# Fitting a nanobody to a TfoX/Sxy competence regulator

The surface that this nanobody covers combines short stretches of strand, loops bearing aromatic side chains, and a tail rich in proline and lysine. It belongs to a TfoX/Sxy family transcriptional regulator of competence genes from Microbacteriaceae. Every structure here is modeled, and every statement about binding is a prediction from the modeled interface, not a measurement.

Target sequence: MSTSPGTVQFIEDQLGTLAIRTAAMFGEYGIYCDEKIVGLICDDTLFIKPSDAAAELFARTEPAPPYPGAKLYRRVPGEALEDREWLQEAVQATADALPTPPPKKPRTPRGAA

Starting nanobody: QVQLQESGGGLVQAGGSLRLSCTASGRTSGLVAMGWFRQAPGKEREFVATVYWAGGVTDYADSVKGRFTISRDNAKNTVYLQMNSLKPEDTAVYYCAALRVDYDRGDELEEYWGQGTQVTVSS

Predicted complex (target, then binder):
């Protein structure tokens, strides 16, 4: 099953002080902080990219793939998701540990939808 | 950049069958899933079926369950939609779609869409 808009809204609300953006893809979502993709929301569950810099923060999470065949991310359990301060710290530390991706803008396809 | 090429659409009488094919080409490393969406005139595009590239997990819209079957051939980067017991309500442009992960851009997910193929089911 896919991720409900209500789950996305809750996660966005928990991260309201951060520069957060979500983008829908096949009924799942990418979540960005400071325009870096920090995780995925799949099957109503938040998965944060692992990093050595945030490893201590990830003690409350479990390694799991967000979709079949994916690399292991850090699955955030519900109780940790409700801890606003921890969640904001974990997401920001993850964004800070990620490199700025190089600019890559393929031409926008015409005619879709 | 992924390019999707659909084939197999056409005109068929109600109760008949069609098989759609879609082949992905270009930067096909990192394919996550492929699937089919459709759009009837005056309506929004709607989900039909999808298959995950790893493990082959499938999902279907309720309106097509039991009549449509999605399958994949990973070696050919191709997805198929077998459409049986077709109804006039299945008339639409069918679009192939692919979801790809870009490992060079921090595992960013990208959607790609085909140009669509017309399926017309006459009563």
């Amino acid at each position: 099953m896919s991720t409900s808009p209500g789950t996305v809204q809750f996660i966005e609300d928990q991260l309201g002080t951060l520069a957060i953006r979500t983008a829908a893809m096949f009924g799942e979502y990418g979540i960005y902080c400071d325009e870096k993709i920090v995780g995925l929301i799949c099957d109503d569950t938040l998965f944060i990219k692992p990093s050595d810099a945030a490893a201590e923060l990830f003690a409350r999470t479990e390694p799991a793939p967000p979709y079949p065949g994916a690399k292991l991310y850090r699955r955030v359990p519900g109780e940790a998701l409700e801890d606003r301060e921890w969640l904001q710290e974990a997401v920001q530390a993850t964004a800070d540990a990620l490199p700025t991706p190089p600019p890559k803008k393929p031409r926008t396809p015409r005619g879709a939808a | 950049q992924v390019q999707l090429q659909e084939s197999g659409g056409g005109l068929v009488q109600a109760g008949g069958s069609l098989r759609l094919s879609c082949t992905a080409s270009g930067r096909t490393s990192g394919l996550v899933a492929m699937g089919w969406f459709r759009q009837a005139p005056g309506k929004e595009r709607e989900f039909v079926a999808t298959v995950y590239w790893a493990g082959g997990v499938t999902d279907y819209a309720d309106s097509v369950k039991g009549r449509f079957t999605i399958s994949r051939d990973n070696a050919k980067n191709t997805v198929y939609l077998q459409m049986n017991s077709l109804k006039p309500e299945d008339t639409a442009v069918y679009y192939c779609a692919a979801l790809r992960v870009d490992y060079d851009r921090g595992d960013e997910l990208e959607e790609y869409w085909g140009q669509g193929t017309q399926v017309t089911v006459s009563s």

Residues are numbered sequentially along each chain, not by an antibody scheme. At the start, binder A33, F37, A97, L99 and E111 gather around target F26, while CDR1 and CDR2 cover target Y67 and P68. CDR3 also crosses target M25, Y32, I37 and L40 and reaches K49, K71 and the tail.

Each step mutates the working design, the best nanobody so far, and is judged against it. Only mutations from a step that ranks better are carried forward.

## 1. T50D

T50D, in CDR2, leaves predicted affinity about the same. The threonine only grazes target F26, whereas the aspartate rests against it. A carboxylate is a poor partner for a nonpolar ring, which may be why the closer contact brings no benefit. The working design keeps T50.

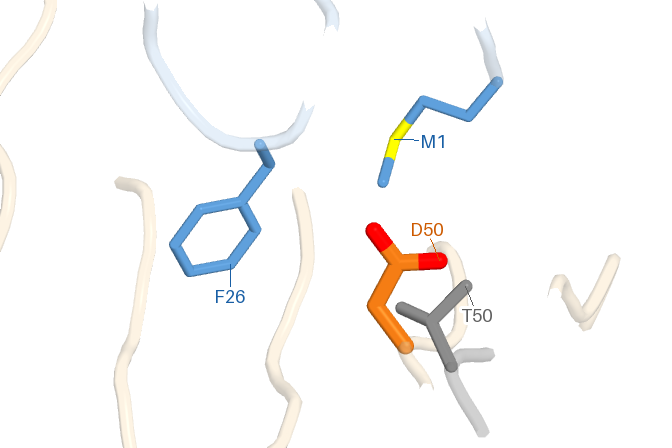
T50D near target M1 and F26, with the old side chain in gray, the new one in orange and target residues in blue. Here and below, any dashes link polar atoms that lie close in one sampled model; the text goes by what most predictions agree on, which may be fewer bonds.

## 2. G106N

With G106N, in CDR3, predicted affinity rises. The glycine backbone hydrogen-bonds to target K49, and asparagine preserves that bond while adding contact with target P99. Binder R105 also settles against target P102. The likely benefit is a closer hold on the proline-rich tail, from a position that previously had no side chain to offer. N106 enters the working design.

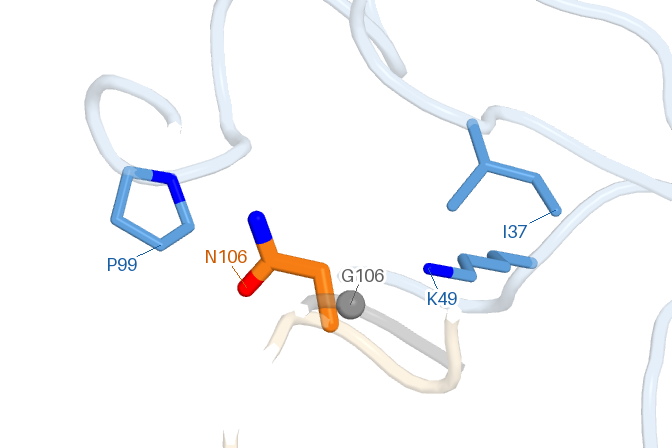
G106N with target I37, K49 and P99.

## 3. N106D

N106D, at the same CDR3 position, ranks worse. Aspartate retains the backbone bond to target K49 and forms a salt bridge with it, but gives up target P99. Packing also disappears between binder D107 and target K71, and between binder E111 and target M25. An exposed salt bridge competes with water, and this one apparently cannot repay the losses. N106 stays.

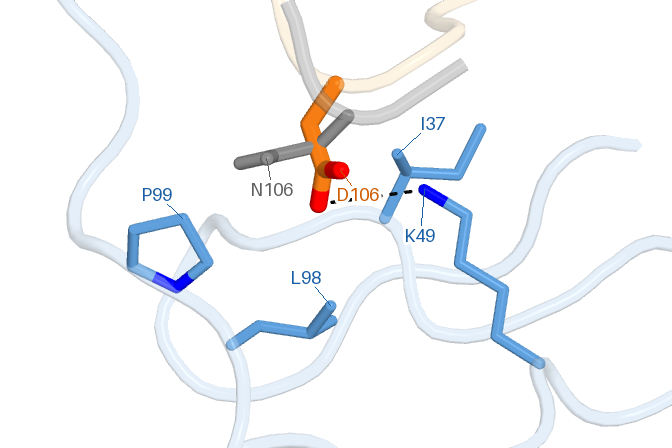
N106D beside target I37, K49, L98 and P99.

## 4. D59S

The CDR2 mutation D59S makes no appreciable difference to the ranking. Both residues hydrogen-bond to the backbone of target M1, although only aspartate also packs against that residue. Neither this packing nor the negative charge seems to matter much, and D59 remains.

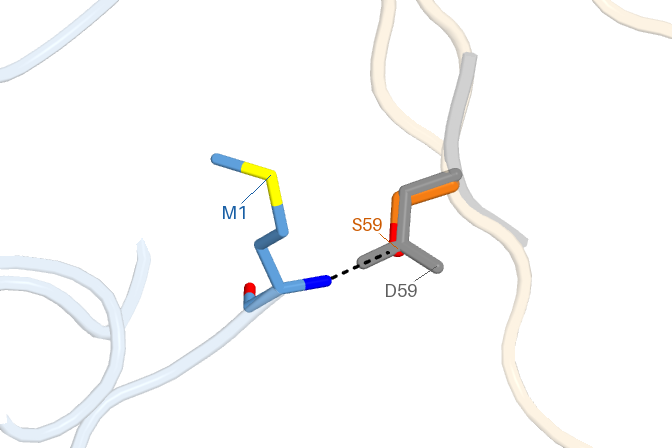
D59S next to target M1.

## 5. L99Y

Predicted affinity falls with L99Y in CDR3. Leucine lies against target F26; tyrosine extends the contact to target A24 and M25 and hydrogen-bonds to the A24 backbone. However, binder E111 loses its bond to the target F26 backbone, and binder Y103 and D107 stop packing against target K71. The larger ring seems to gain its contacts at the expense of the surrounding loop, so L99 is kept.

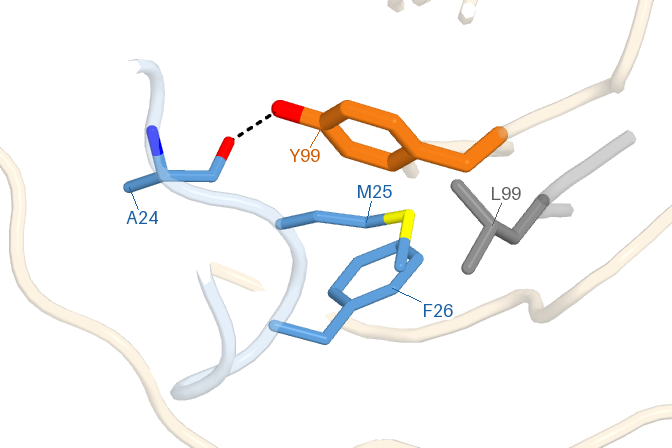
L99Y with target A24, M25 and F26.

## 6. L109K

L109K, in CDR3, ranks far worse. Leucine sits on the hydrophobic side chains of target M25 and L40. The lysine variant cannot be placed reliably on the target, so its contacts are unknown. A plausible cause is the cost of bringing a charged group onto a nonpolar patch. The mutation is discarded.

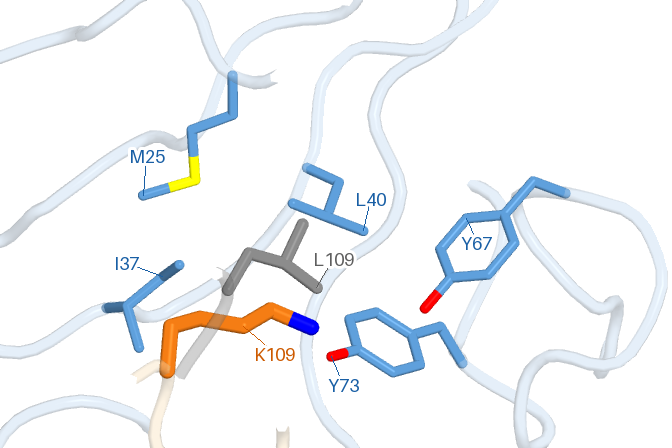
L109K and target M25, I37, L40, Y67 and Y73.

## 7. E111D

E111D shortens an acidic CDR3 side chain by one methylene group, and predicted affinity rises. Aspartate maintains the packing against target M25 and F26 and the bond to the F26 backbone, while its own backbone gains a hydrogen bond to target R107.

Elsewhere, binder R105 meets target P101, binder E108 meets target I37 and binder L109 meets target Y67, although binder Y103 leaves target K71. The shorter side chain may let the whole loop sit more snugly. D111 joins N106 in the working design.

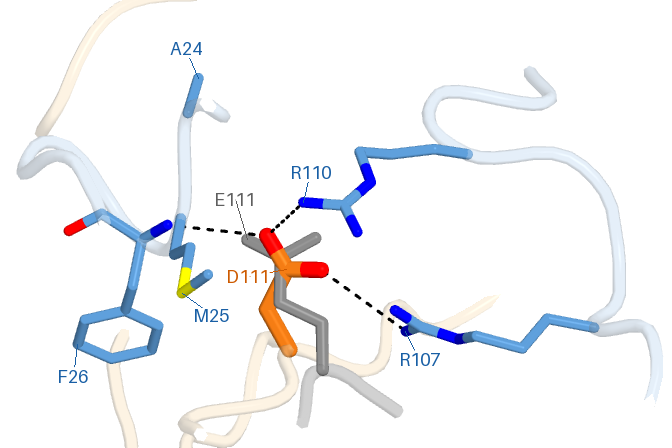
E111D among target A24, M25, F26, R107 and R110.

## 8. L109I

L109I exchanges the CDR3 leucine for its isomer and ranks worse. Leucine reaches target M25, L40 and Y67, but isoleucine reaches only M25. Binder E108 also loses target I37, and binder R105 comes close to the like charge of target K104. Hydrophobicity alone appears insufficient here, since branching next to the backbone changes how a side chain fits. L109 is retained.

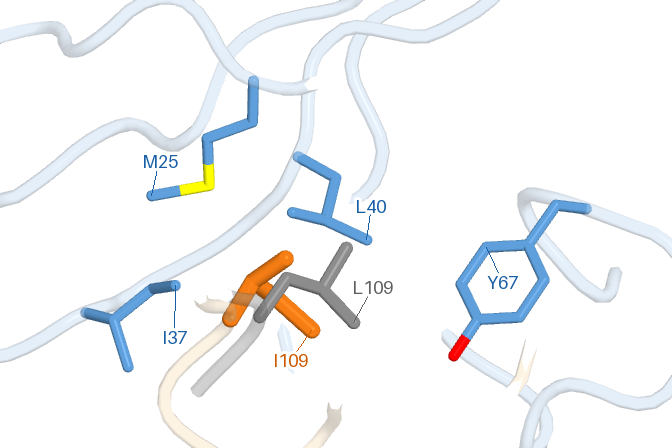
L109I with target M25, I37, L40 and Y67.

## 9. N106E+D111I

Predicted affinity falls when N106E+D111I is introduced into CDR3. Glutamate keeps the backbone bond to target K49 and the packing against target P99, but lacks the hydrogen bond that N106 now makes to the P99 backbone. Isoleucine touches only target F26, giving up M25 and the bonds to F26 and R107. Binder R105 also stops packing against target P101 and P102. Lost hydrogen bonding is a reasonable explanation, though the effects of the two mutations cannot be separated. Neither is kept.

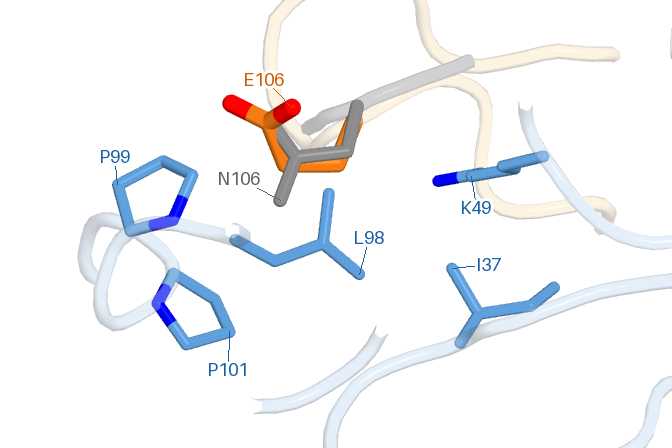
N106E near target I37, K49, L98, P99 and P101.

## 10. A33S+L99A

The pair A33S+L99A, in CDR1 and CDR3, ranks far worse. Both original residues press against target F26. Serine now hardly meets it, and alanine at 99 stays in contact with much less nonpolar surface to offer. Binder R105, E108 and L109 also lose target P101, I37 and Y67, respectively. A thinner, more polar pocket around F26 probably loosens CDR3, but neither mutation can be blamed alone. Both are dropped.

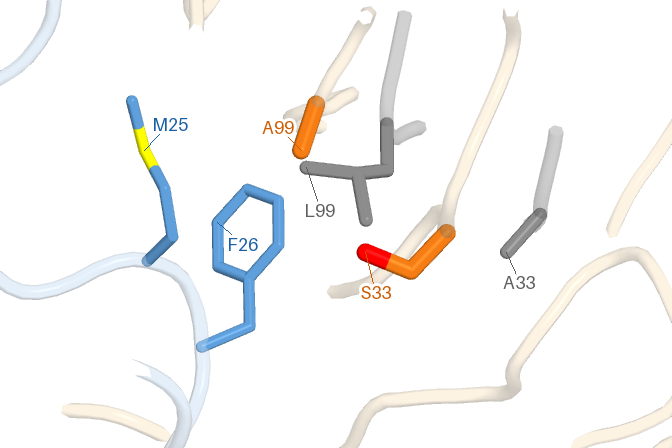
A33S+L99A beside target M25 and F26.

## 11. E108P+L109P

E108P+L109P puts consecutive prolines into CDR3, and predicted affinity falls sharply. In the working design, E108 hydrogen-bonds to target Y32 and lies against Y32 and I37, while L109 covers target M25, L40 and Y67. The variant yields no trustworthy bound arrangement. Losing the glutamate, stiffening the backbone at adjacent positions, or both could be responsible. The working design is unchanged.

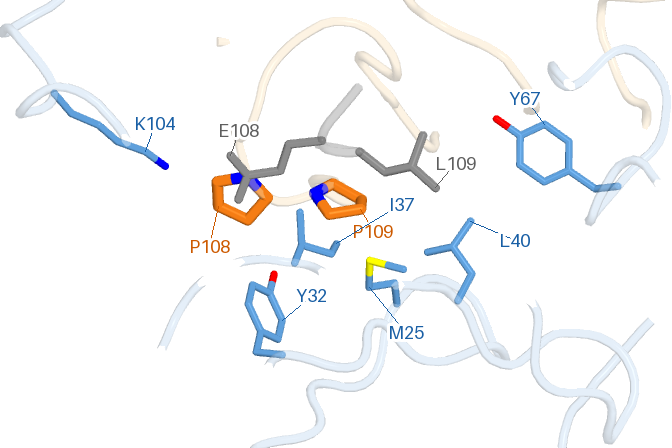
E108P+L109P with target M25, Y32, I37, L40, Y67 and K104.

## 12. V57A

Trimming a CDR2 side chain with V57A makes the design rank worse. Valine leans on target P68, whereas alanine has no persistent contact with the target. Binder D111 also loses its bond to the target F26 backbone, although binder Y103 regains target K71. The methyl groups of valine seem to supply useful reach toward the proline ring, and V57 stays.

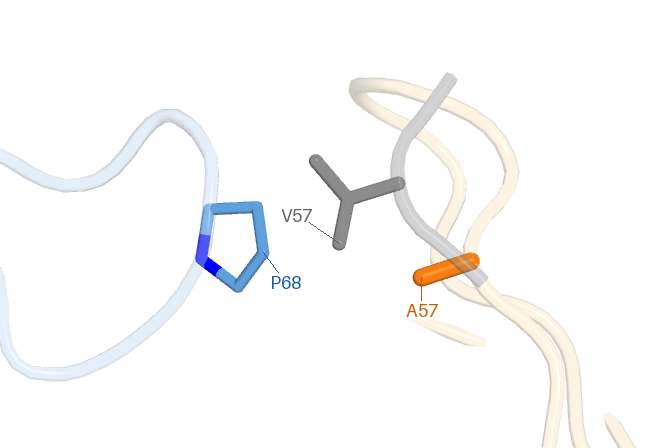
V57A next to target P68.

## 13. R105Y

With R105Y in CDR3, predicted affinity falls. Arginine runs along target P101, P102 and K104 and hydrogen-bonds to the P102 backbone. Tyrosine keeps the proline contacts but loses K104 and the bond, while binder Y103 returns to target K71. A long, flexible hydrogen-bond donor appears to suit the exposed carbonyls of this tail better than a rigid ring. R105 is kept.

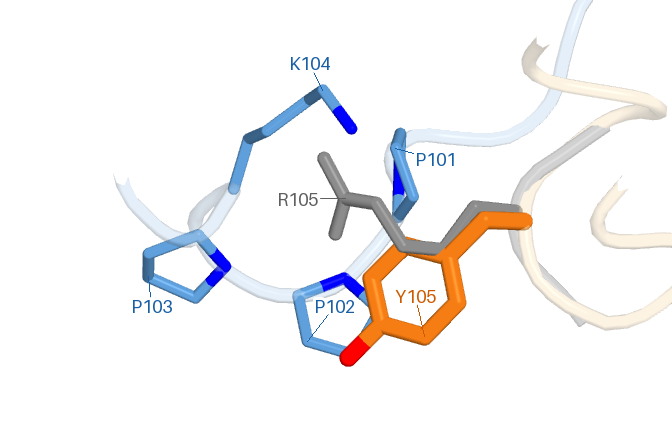
R105Y alongside target P101, P102, P103 and K104.

## 14. L31I

L31I, in CDR1, ranks about level with the working design. Neither side chain makes lasting contact with the target, so the change in branching presumably has little to act on. L31 remains.

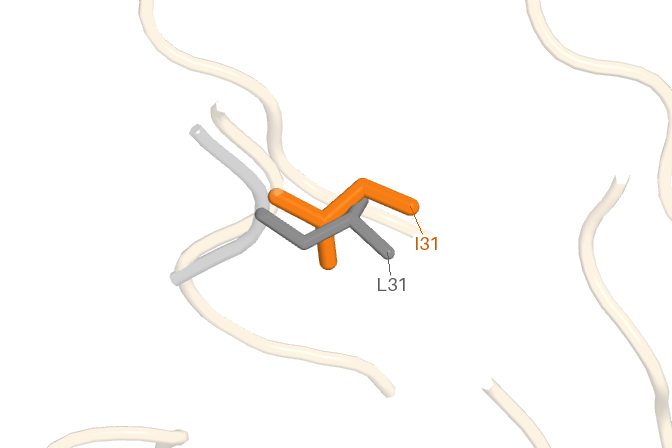
L31I, with no target residue near enough to be drawn.

## 15. T50E

T50E, in CDR2, ranks worse. In the current working design, threonine rests against target F26, and glutamate only brushes it. New contacts of binder L99 with target M25 and binder Y103 with target K71 do not compensate. Aspartate is tolerated in step 1, so charge alone is an unlikely cause; the extra length or the changed background may matter. The mutation is not adopted.

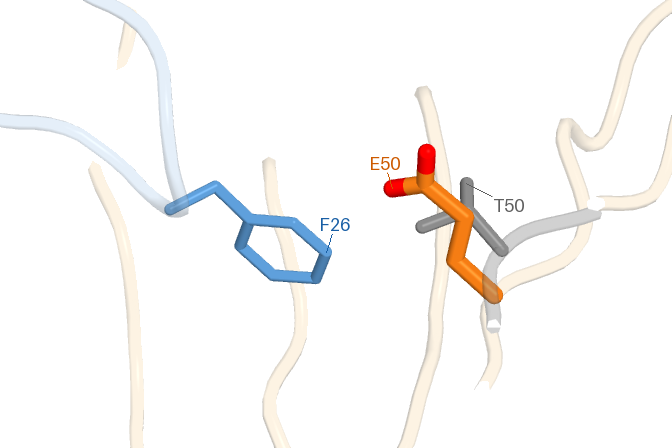
T50E beside target F26.

## 16. D111W

Predicted affinity falls steeply with D111W in CDR3. Tryptophan still contacts target M25 and F26, but exchanges the hydrogen bonds to F26 and R107 for one to the target A24 backbone, and the nanobody shifts on the target.

Binder F47, L99 and L109 gain target F26, M25 and I37, respectively. Meanwhile, binder D59 loses its bond to target M1, and binder R105 loses its packing against target P101 and P102. The bulky indole apparently fits only by disturbing distant parts of the interface. D111 stays.

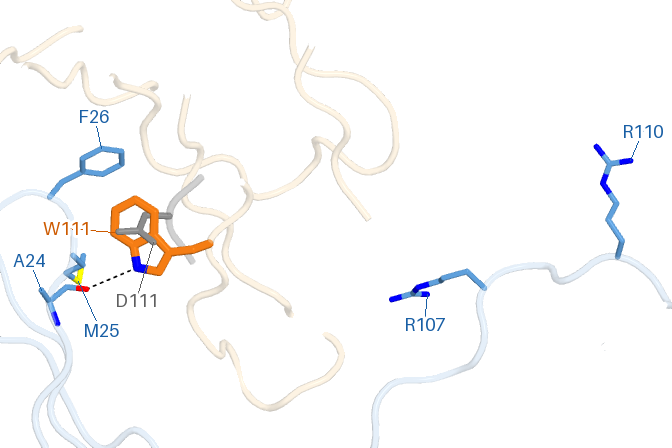
D111W among target A24, M25, F26, R107 and R110.

## 17. A98W

A98W, near the base of CDR3, leaves predicted affinity essentially unchanged. Alanine and tryptophan alike only skim target F26, and binder Y103 picks up target K71. Tolerance of so much added bulk suggests that this side chain points away from the interface. The working design keeps A98.

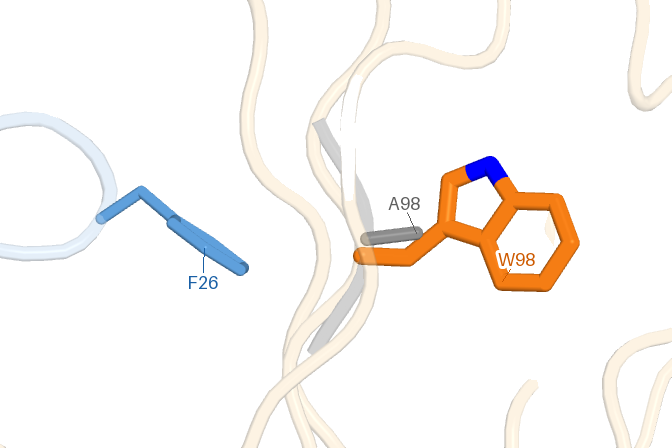
A98W near target F26.

## 18. Y52F+D111E

Y52F+D111E, spanning CDR2 and CDR3, ranks worse. Phenylalanine preserves the tyrosine's contacts with target Y67 and P68 and adds target M1. Glutamate holds target M25 and F26 but loses the backbone bond to target R107, while binder R105 and E108 lose target P101 and I37. This undoes much of step 7, which points to D111E as the likelier cause, although Y52F is not tested alone. Neither is carried forward.

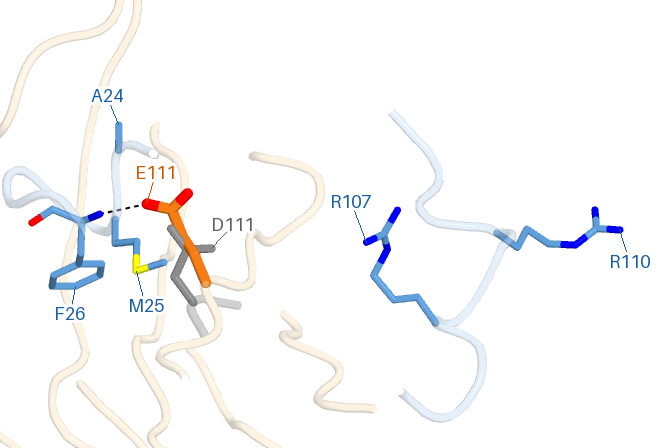
D111E with target A24, M25, F26, R107 and R110.

## 19. A98L+L109P

With A98L+L109P, both in CDR3, predicted affinity rises. Leucine at 98, like alanine, scarcely meets target F26. Proline at 109 keeps target M25 and L40 and exchanges Y67 for I37. Its compact nonpolar ring may fit these strand residues while steadying the loop, though a contribution from A98L cannot be excluded. Proline is evidently tolerated here, so the result of step 11 may reflect E108P or the adjacent prolines together. Both mutations enter the working design.

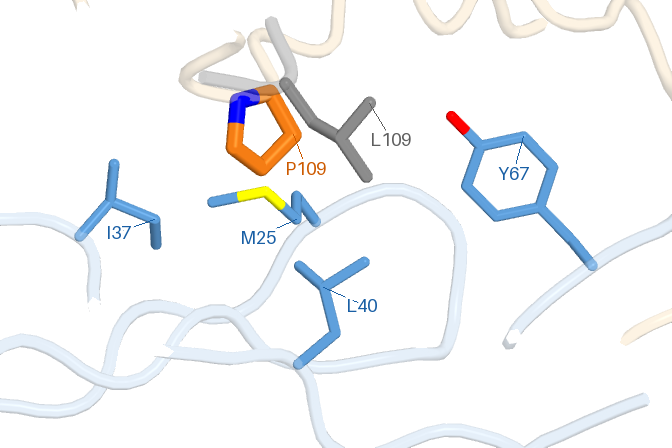
L109P with target M25, I37, L40 and Y67.

## What this target wants from a binder

The best design overall carries A98L+G106N+L109P+E111D. It ranks far better than the starting nanobody, and its interface is predicted with confidence.

Final nanobody: QVQLQESGGGLVQAGGSLRLSCTASGRTSGLVAMGWFRQAPGKEREFVATVYWAGGVTDYADSVKGRFTISRDNAKNTVYLQMNSLKPEDTAVYYCALLRVDYDRNDEPEDYWGQGTQVTVSS

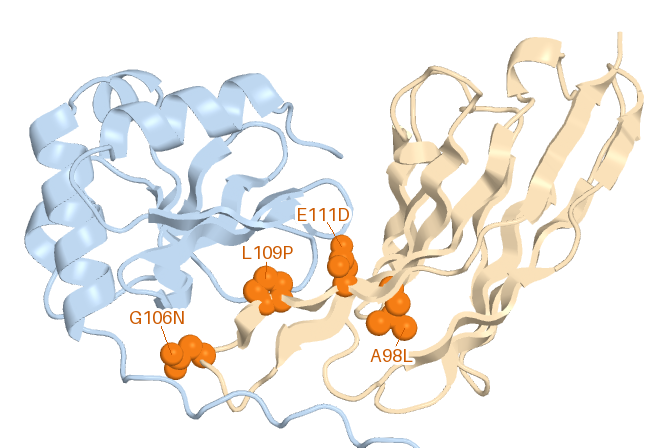
The final complex, with the target in pale blue, the binder in pale orange and side chains that differ from the start as orange spheres.

The predictions favor a close, largely nonpolar pocket around target F26, formed by binder A33, F37, T50, A97 and L99. They also favor a well-fitted nonpolar residue at binder 109 over target M25, I37 and L40, with proline ranking best when accompanied by binder L98. Nearby, binder V32, Y52 and V57 cover target Y67 and P68, and position 57 benefits from the reach of valine.

Around this core, the favored polar residues largely work through backbone hydrogen bonds: a short aspartate at binder 111 beside target F26, and a neutral asparagine at 106 and an arginine at 105 along the target's tail. Binder D107 forms a salt bridge with target K71, and binder E108 hydrogen-bonds to target Y32, though neither is tested alone. Binder positions 31, 59 and 98 tolerate the substitutions tried.

The predictions disfavor lysine or isoleucine at binder 109, larger side chains at 111, acidic residues at 106, tyrosine at 99 or 105, glutamate at 50, and the pairs A33S+L99A and E108P+L109P. They tend to reward a new contact when the rest of CDR3 stays seated on the target.